Side-chain replacements in a nanobody against a carboxypeptidase regulatory-like domain-containing protein

The target is a carboxypeptidase regulatory-like domain-containing protein from Chitinophagales.

Target sequence: MKRNLIPFALIVFLFSSMSACENGPGEGGTSTIKGKIFIQNYNGSGNLVSEYYAPEERVYIIYGDADFYGNDTRTSYDGTYEFQYLRKGSYTVFAYSDCDTCASGTEAIKAMTEITDNHSTVELPDIILKR

Starting nanobody, numbered sequentially along the chain: EVQLVESGGGLVQAGESLRLSCAASGSISKFHIMGWYRQPPGKQREGVAAILSDGDTFYAESVKGRFAISKANAKNTVYLQMNSLRPEDTAVYYCKVDISSDEYWGQGTQVTVSS

The two are predicted to dock like this:
Amino acid sequence: MKRNLIPFALIVFLFSSMSACENGPGEGGTSTIKGKIFIQNYNGSGNLVSEYYAPEERVYIIYGDADFYGNDTRTSYDGTYEFQYLRKGSYTVFAYSDCDTCASGTEAIKAMTEITDNHSTVELPDIILKR
Amino acid sequence: EVQLVESGGGLVQAGESLRLSCAASGSISKFHIMGWYRQPPGKQREGVAAILSDGDTFYAESVKGRFAISKANAKNTVYLQMNSLRPEDTAVYYCKVDISSDEYWGQGTQVTVSS
């Protein structure tokens, strides 16, 4: 380690201490948001042909009022998604559903929540996606 | 199976503009999110701009007000207009498209901004 440096080691500790002064939503906390993705598949006639908690579905999270989503994850075998290590604050979780009336053919389904406690788990209602 | 081809990268001076294009082959009729990511030298890949299927846009704070993402549905193409370029914008820029459960990446285009 160069100089083994009180400047660099101290800078790292000082930056870590200054980072510990972070407040608001984002990574670096001790709480979790979780939930499940439930998919309903329709045929061309508009009839429901299958439905299930879906593995491997992409889910996105926005930290507070950030202008870019902060992370994404995929659902596990039972349709559960988790975003771990979160600070207190507001969050938006979203995933995509088919939308026959939308120009793109899809739309974001959003769920908003707030983490108010450290070391907590917030479970969102099922996000229901049409396919 | 979607293939993405980026173009429009190059070497420019600080303060100049570039427009990146990402042409998609294959079906993107039901894309969820399209966007641009960049990897600066020696750093992790980071998000730059994204456009959702509903038209909502996201921008990294470092590019907000200088960069603009848009799409041309008739051409299956997403664009990144990059104005007021800075040396710290130097990176390989990647196009990404999320469709259903899948994500597709382009091979990247180099943008270099000299001071």
């Amino acid at each position: 380690m160069k100089r083994n440096l009180i400047p660099f080691a101290l800078i790292v500790f000082l930056f870590s201490s200054m980072s510990a002064c972070e407040n608001g939503p984002g990574e670096g906390g001790t709480s979790t948001i979780k939930g499940k993705i439930f998919i309903q598949n329709y045929n061309g006639s508009g009839n429901l042909v299958s439905e299930y908690y879906a593995p491997e579905e992409r889910v996105y999270i926005i930290y507070g009022d950030a202008d870019f989503y902060g992370n994404d994850t995929r659902t596990s075998y039972d349709g559960t998604y988790e975003f771990q290590y979160l600070r207190k604050g507001s969050y938006t979780v979203f995933a995509y559903s088919d939308c026959d009336t939308c120009a793109s053919g899809t739309e974001a389904i959003k769920a908003m929540t707030e983490i108010t406690d450290n070391h907590s788990t917030v479970e969102l209602p099922d996000i229901i996606l049409k396919r | 199976e979607v293939q993405l081809v980026e173009s429009g990268g190059g070497l420019v001076q600080a303060g100049e503009s570039l427009r990146l294009s990402c042409a998609a082959s294959g079906s993107i009729s039901k894309f969820h999110i399209m966007g641009w990511y960049r990897q600066p030298p020696g750093k992790q890949r980071e998000g730059v701009a994204a456009i959702l299927s509903d038209g909502d846009t996201f921008y990294a704070e470092s590019v907000k007000g200088r960069f603009a993402i848009s799409k041309a549905n008739a051409k299956n193409t997403v664009y990144l207009q990059m104005n007021s370029l800075r040396p710290e914008d130097t990176a390989v820029y990647y196009c990404k498209v999320d469709i259903s459960s899948d994500e597709y990446w382009g091979q990247g285009t180099q943008v270099t901004v000299s001071s």

All structures and binding outcomes described here are predicted rather than measured.

1. His32Tyr in CDR1 and Leu52Asp in CDR2 together give a nanobody predicted to bind much more tightly, which becomes the parent for the next step. Tyr32 still rests on target Tyr96 and gains a hydrogen bond to target Arg131, giving up a backbone bond to Tyr96 and packing on target Thr106. Leu52 lay against target Phe94 and Tyr96, whereas Asp52 keeps only Tyr96 and hydrogen-bonds to it. The new polar contacts may outweigh the losses, but this step cannot separate the two replacements.

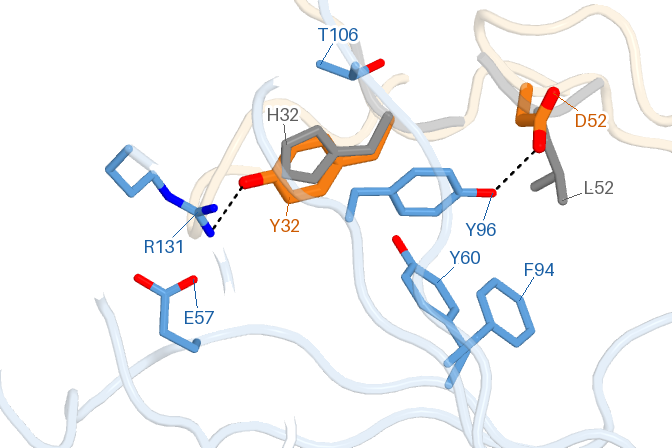
His32Tyr and Leu52Asp near target Phe94, Tyr96 and Arg131, with old side chains gray, new ones orange and target residues blue. These views use one predicted model apiece and draw its polar contacts as dashes; the text counts only contacts that most of the models share.

2. With Ser100Arg in CDR3, the design is predicted to bind more tightly and becomes the parent. Serine only grazed target Arg58, while arginine forms a salt bridge with target Asp98 and lies against target Arg131. These gains presumably exceed the cost of bringing two positive charges together.

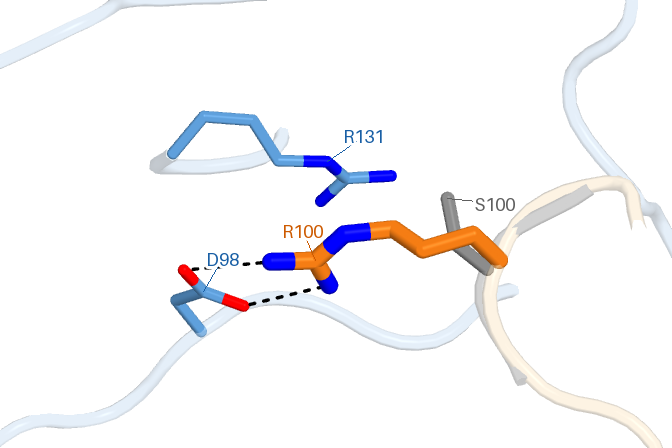
Ser100Arg with target Asp98 and Arg131.

3. Phe31His in CDR1 and Ala50Phe in CDR2 make predicted binding much weaker, and both are discarded. His31 engages target Ser104 and Thr106, where phenylalanine only brushed Thr106. Phe50, like alanine, meets target Phe68, but binder Phe58 loses target Tyr69 and Phe94. The added ring may crowd this aromatic patch, although neither replacement is tested alone.

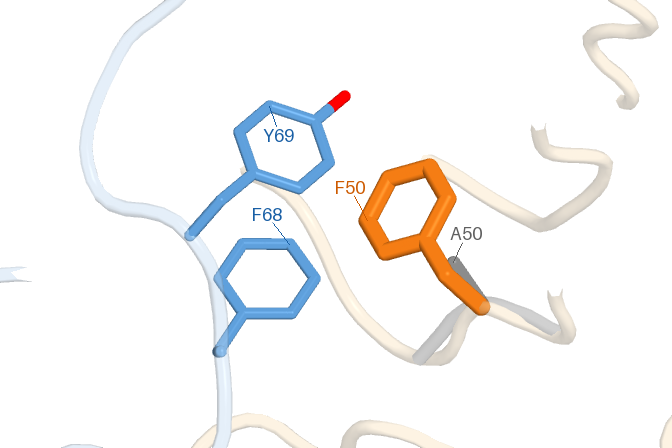
Ala50Phe beside target Phe68 and Tyr69.

4. Asp102Tyr in CDR3 leaves predicted binding about the same, so the parent stands. A backbone hydrogen bond to target Arg58 gives way to glancing contact with Arg58 and Arg74. Extra packing by binder Lys30 and Tyr32 may compensate.

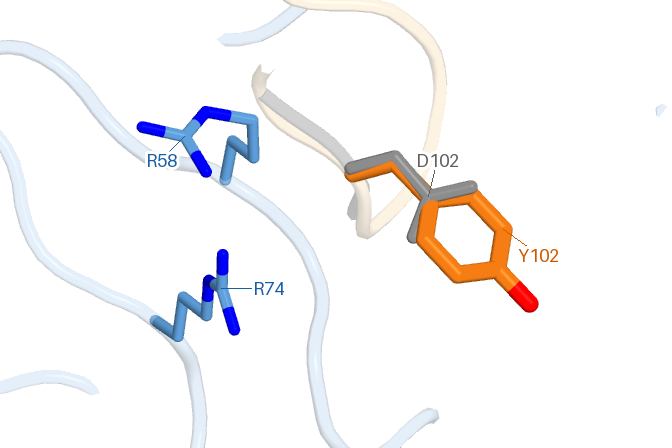
Asp102Tyr with target Arg58 and Arg74.

5. The Arg100Gly variant is predicted to bind much more weakly and is dropped. Glycine loses the salt bridge to target Asp98 and the packing against target Arg131, leaving only faint contacts. This supports a role for the arginine side chain, though glycine may also loosen CDR3.

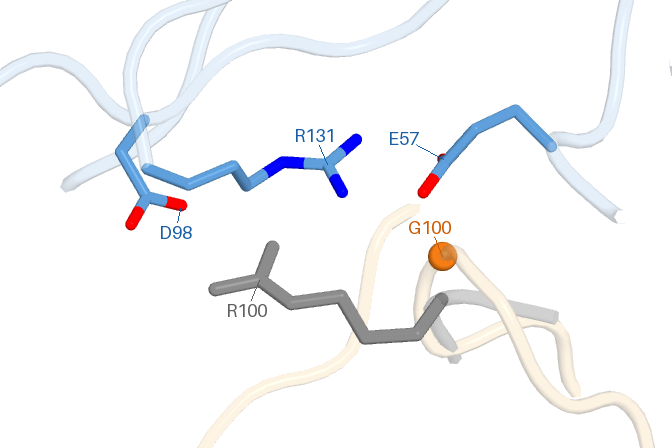
Arg100Gly near target Glu57, Asp98 and Arg131.

6. Ile33Met in CDR1 greatly weakens predicted binding, and isoleucine stays. Both side chains touch target Tyr60, Tyr69, Phe94 and Tyr96, so the contacts do not explain the difference. Possibly the stiffer, branched isoleucine fits this aromatic cluster with less loss of freedom.

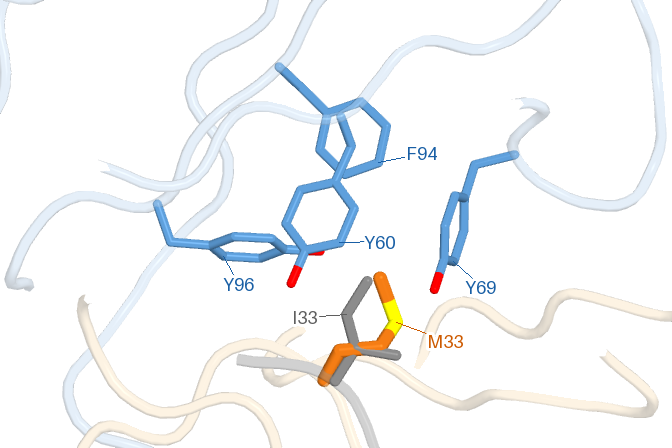
Ile33Met among target Tyr60, Tyr69, Phe94 and Tyr96.

7. After Phe58Tyr in CDR2, the nanobody is predicted to bind much more weakly, and the parent is retained. Phenylalanine lay against target Phe68, Tyr69 and Phe94, whereas tyrosine meets Asp67 and Phe68. The added hydroxyl may be hard to accommodate in this largely nonpolar site.

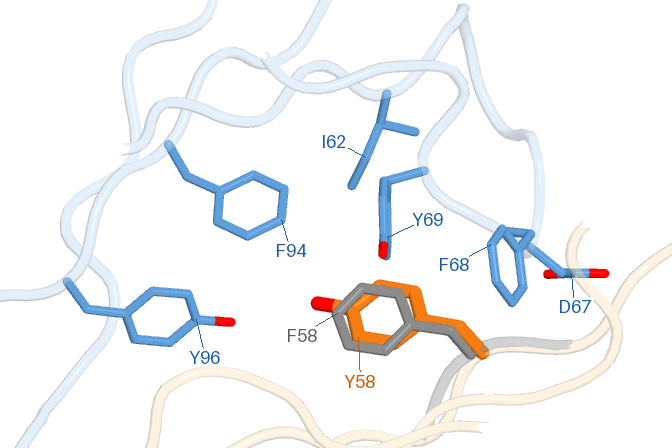
Phe58Tyr with target Asp67, Phe68, Tyr69 and Phe94.

8. Pairing Thr57Leu with Phe58Glu yields a design predicted to bind much more weakly, and neither is kept. Thr57 had only marginal contact with target Asp67, while Phe58 sat on the aromatic patch. The variant cannot be placed reliably, so its contacts are unknown. A carboxylate would plausibly be unwelcome among those rings and close to Asp67.

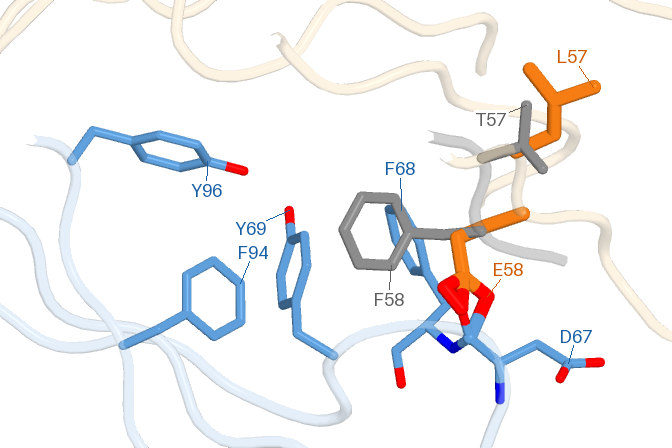
Thr57Leu and Phe58Glu with target Asp67, Phe68, Tyr69 and Phe94.

9. Tyr32Pro and Ser101Asn together sharply weaken predicted binding and are set aside. Pro32 still touches target Tyr96 but cannot make the hydrogen bond to target Arg131. Asn101 keeps serine's contacts with target Glu56 and Arg74 but loses the backbone bond to Arg58. Proline may also distort CDR1, although either replacement could be responsible.

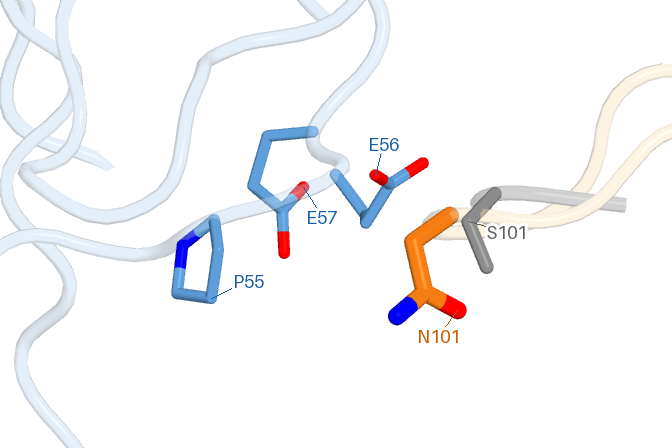
Ser101Asn beside target Pro55, Glu56 and Glu57.

10. With Phe58Leu, the design is predicted to bind much more weakly, leaving the parent in place. Leucine keeps target Phe68 and exchanges Tyr69 and Phe94 for Asp67. Hydrophobicity alone appears insufficient here, and the branched shape may fit poorly, though the contacts do not settle the cause.

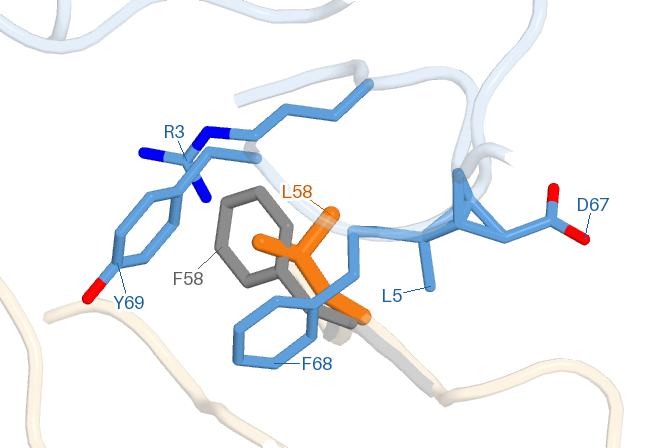
Phe58Leu near target Asp67, Phe68 and Tyr69, with the old binder superimposed on the new pose.

11. Asp52Phe weakens predicted binding and is not adopted. Aspartate touched and hydrogen-bonded to target Tyr96, whereas phenylalanine lies against target Phe68. Binder Tyr37 also loses its hydrogen bond to target Tyr69, and binder Ile33 its contact with target Phe94. A small polar partner for Tyr96 seems more useful here than another ring.

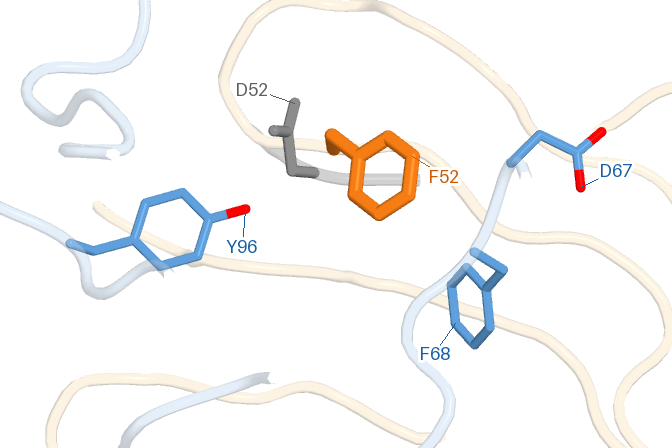
Asp52Phe with target Asp67, Phe68 and Tyr96.

12. Tyr32His restores the starting residue with essentially no change in predicted binding, and the parent keeps tyrosine. Histidine maintains the packing on target Tyr96 without the hydrogen bond to target Arg131. That bond therefore looks dispensable, which suggests that Leu52Asp supplies much of the gain in step 1, although binder Arg100 is now also present.

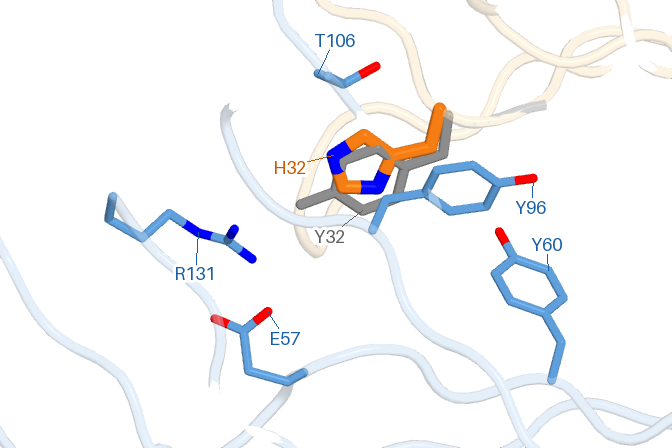
Tyr32His near target Tyr96, Thr106 and Arg131.

13. A variant carrying Asp52Trp and Ser101Asp is predicted to bind much more weakly and is discarded. Its modelled placement is too uncertain to assign contacts. Tryptophan may disrupt the hydrogen bond from position 52 to target Tyr96, and aspartate may be repelled by target Glu56, against which serine rested.

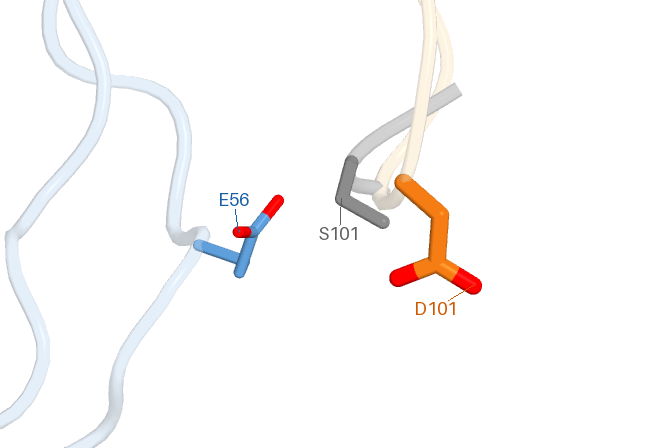
Ser101Asp with target Glu56.

14. Lys30Arg in CDR1 makes no appreciable difference to predicted binding, so lysine remains. Arginine preserves the salt bridge to target Asp98 and the contact with Thr106, adding a salt bridge to target Asp100 and a hydrogen bond to the Gly105 backbone. These extra polar contacts may only repay the cost of displacing water.

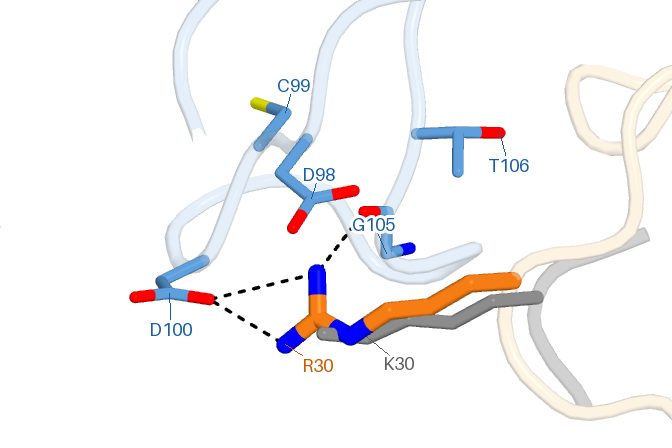
Lys30Arg with target Asp98, Asp100, Gly105 and Thr106.

15. When Phe58Trp is combined with Ser101Arg, predicted binding is much weaker, and the parent stands. Of phenylalanine's three aromatic partners, Trp58 retains only target Phe68. Arg101 gains a salt bridge to target Glu57 but loses the backbone bond to target Arg58. Hydrogen bonds from binder Tyr37 and Tyr59 to target Tyr69 and Asp67 also disappear, suggesting that one or both larger side chains displace the interface.

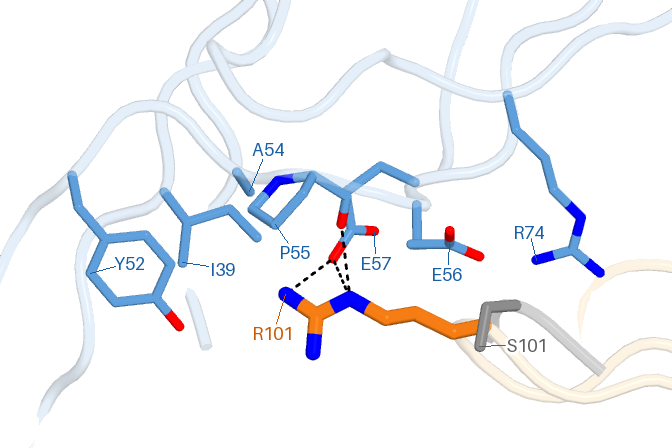
Ser101Arg near target Pro55, Glu56, Glu57 and Arg74.

16. With Phe31Trp and Phe58Met, the nanobody is predicted to bind more tightly, and both are kept. Trp31 makes a backbone hydrogen bond to target Thr106, which phenylalanine scarcely reached, and binder Lys30, Tyr32 and Ser53 gain contacts nearby. Met58 keeps target Phe68 and trades Tyr69 and Phe94 for Asp67, just as tyrosine and leucine did, so that exchange alone cannot explain their outcomes. Flexible methionine may fit better, or Trp31 may offset a cost at position 58.

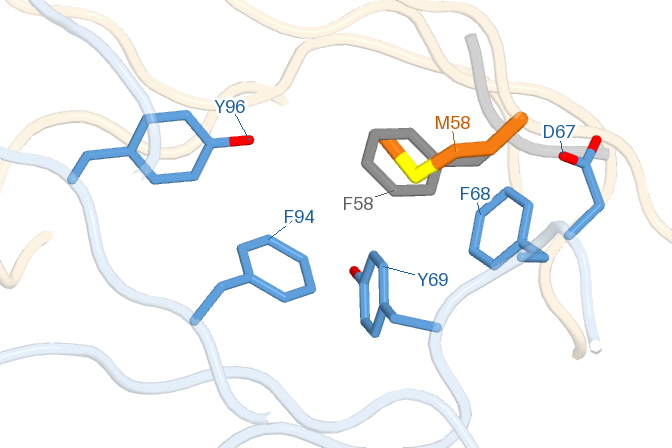
Phe58Met with target Asp67, Phe68, Tyr69 and Phe94.

The best design comes from step 16 and carries Phe31Trp, His32Tyr, Leu52Asp, Phe58Met and Ser100Arg. It is predicted to bind much more tightly than the starting nanobody, and its interface is modelled with confidence.

Final sequence: EVQLVESGGGLVQAGESLRLSCAASGSISKWYIMGWYRQPPGKQREGVAAIDSDGDTMYAESVKGRFAISKANAKNTVYLQMNSLRPEDTAVYYCKVDIRSDEYWGQGTQVTVSS

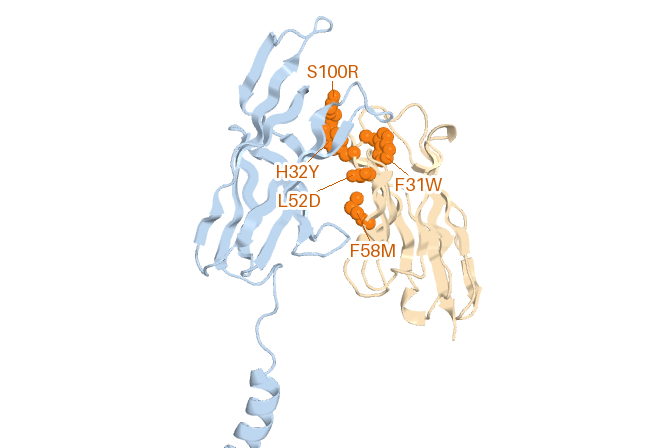
The whole final complex, with the target pale blue, the binder pale orange and side chains that differ from the start as orange spheres.

The predictions favor a binder that fits the target's aromatic surface closely and meets the surrounding charges. On the binder, this means isoleucine rather than methionine at 33, a small hydrogen-bonding aspartate at 52, and either tyrosine or histidine at 32, all contacting target Tyr96. Arginine at 100 and lysine or arginine at 30 supply positive partners for target Asp98. Position 58 does best with phenylalanine, or with methionine when tryptophan occupies 31. The small Ala50 and Ser101 are reasonable to keep, although their alternatives appear only in pairs.

The predictions disfavor glycine at 100, a bulky ring at 52, and tyrosine or leucine at 58. Proline at 32 and glutamate or tryptophan at 58 are also suspect, on paired evidence alone. Fit appears to matter more than added contacts, since a further salt bridge need not tighten predicted binding.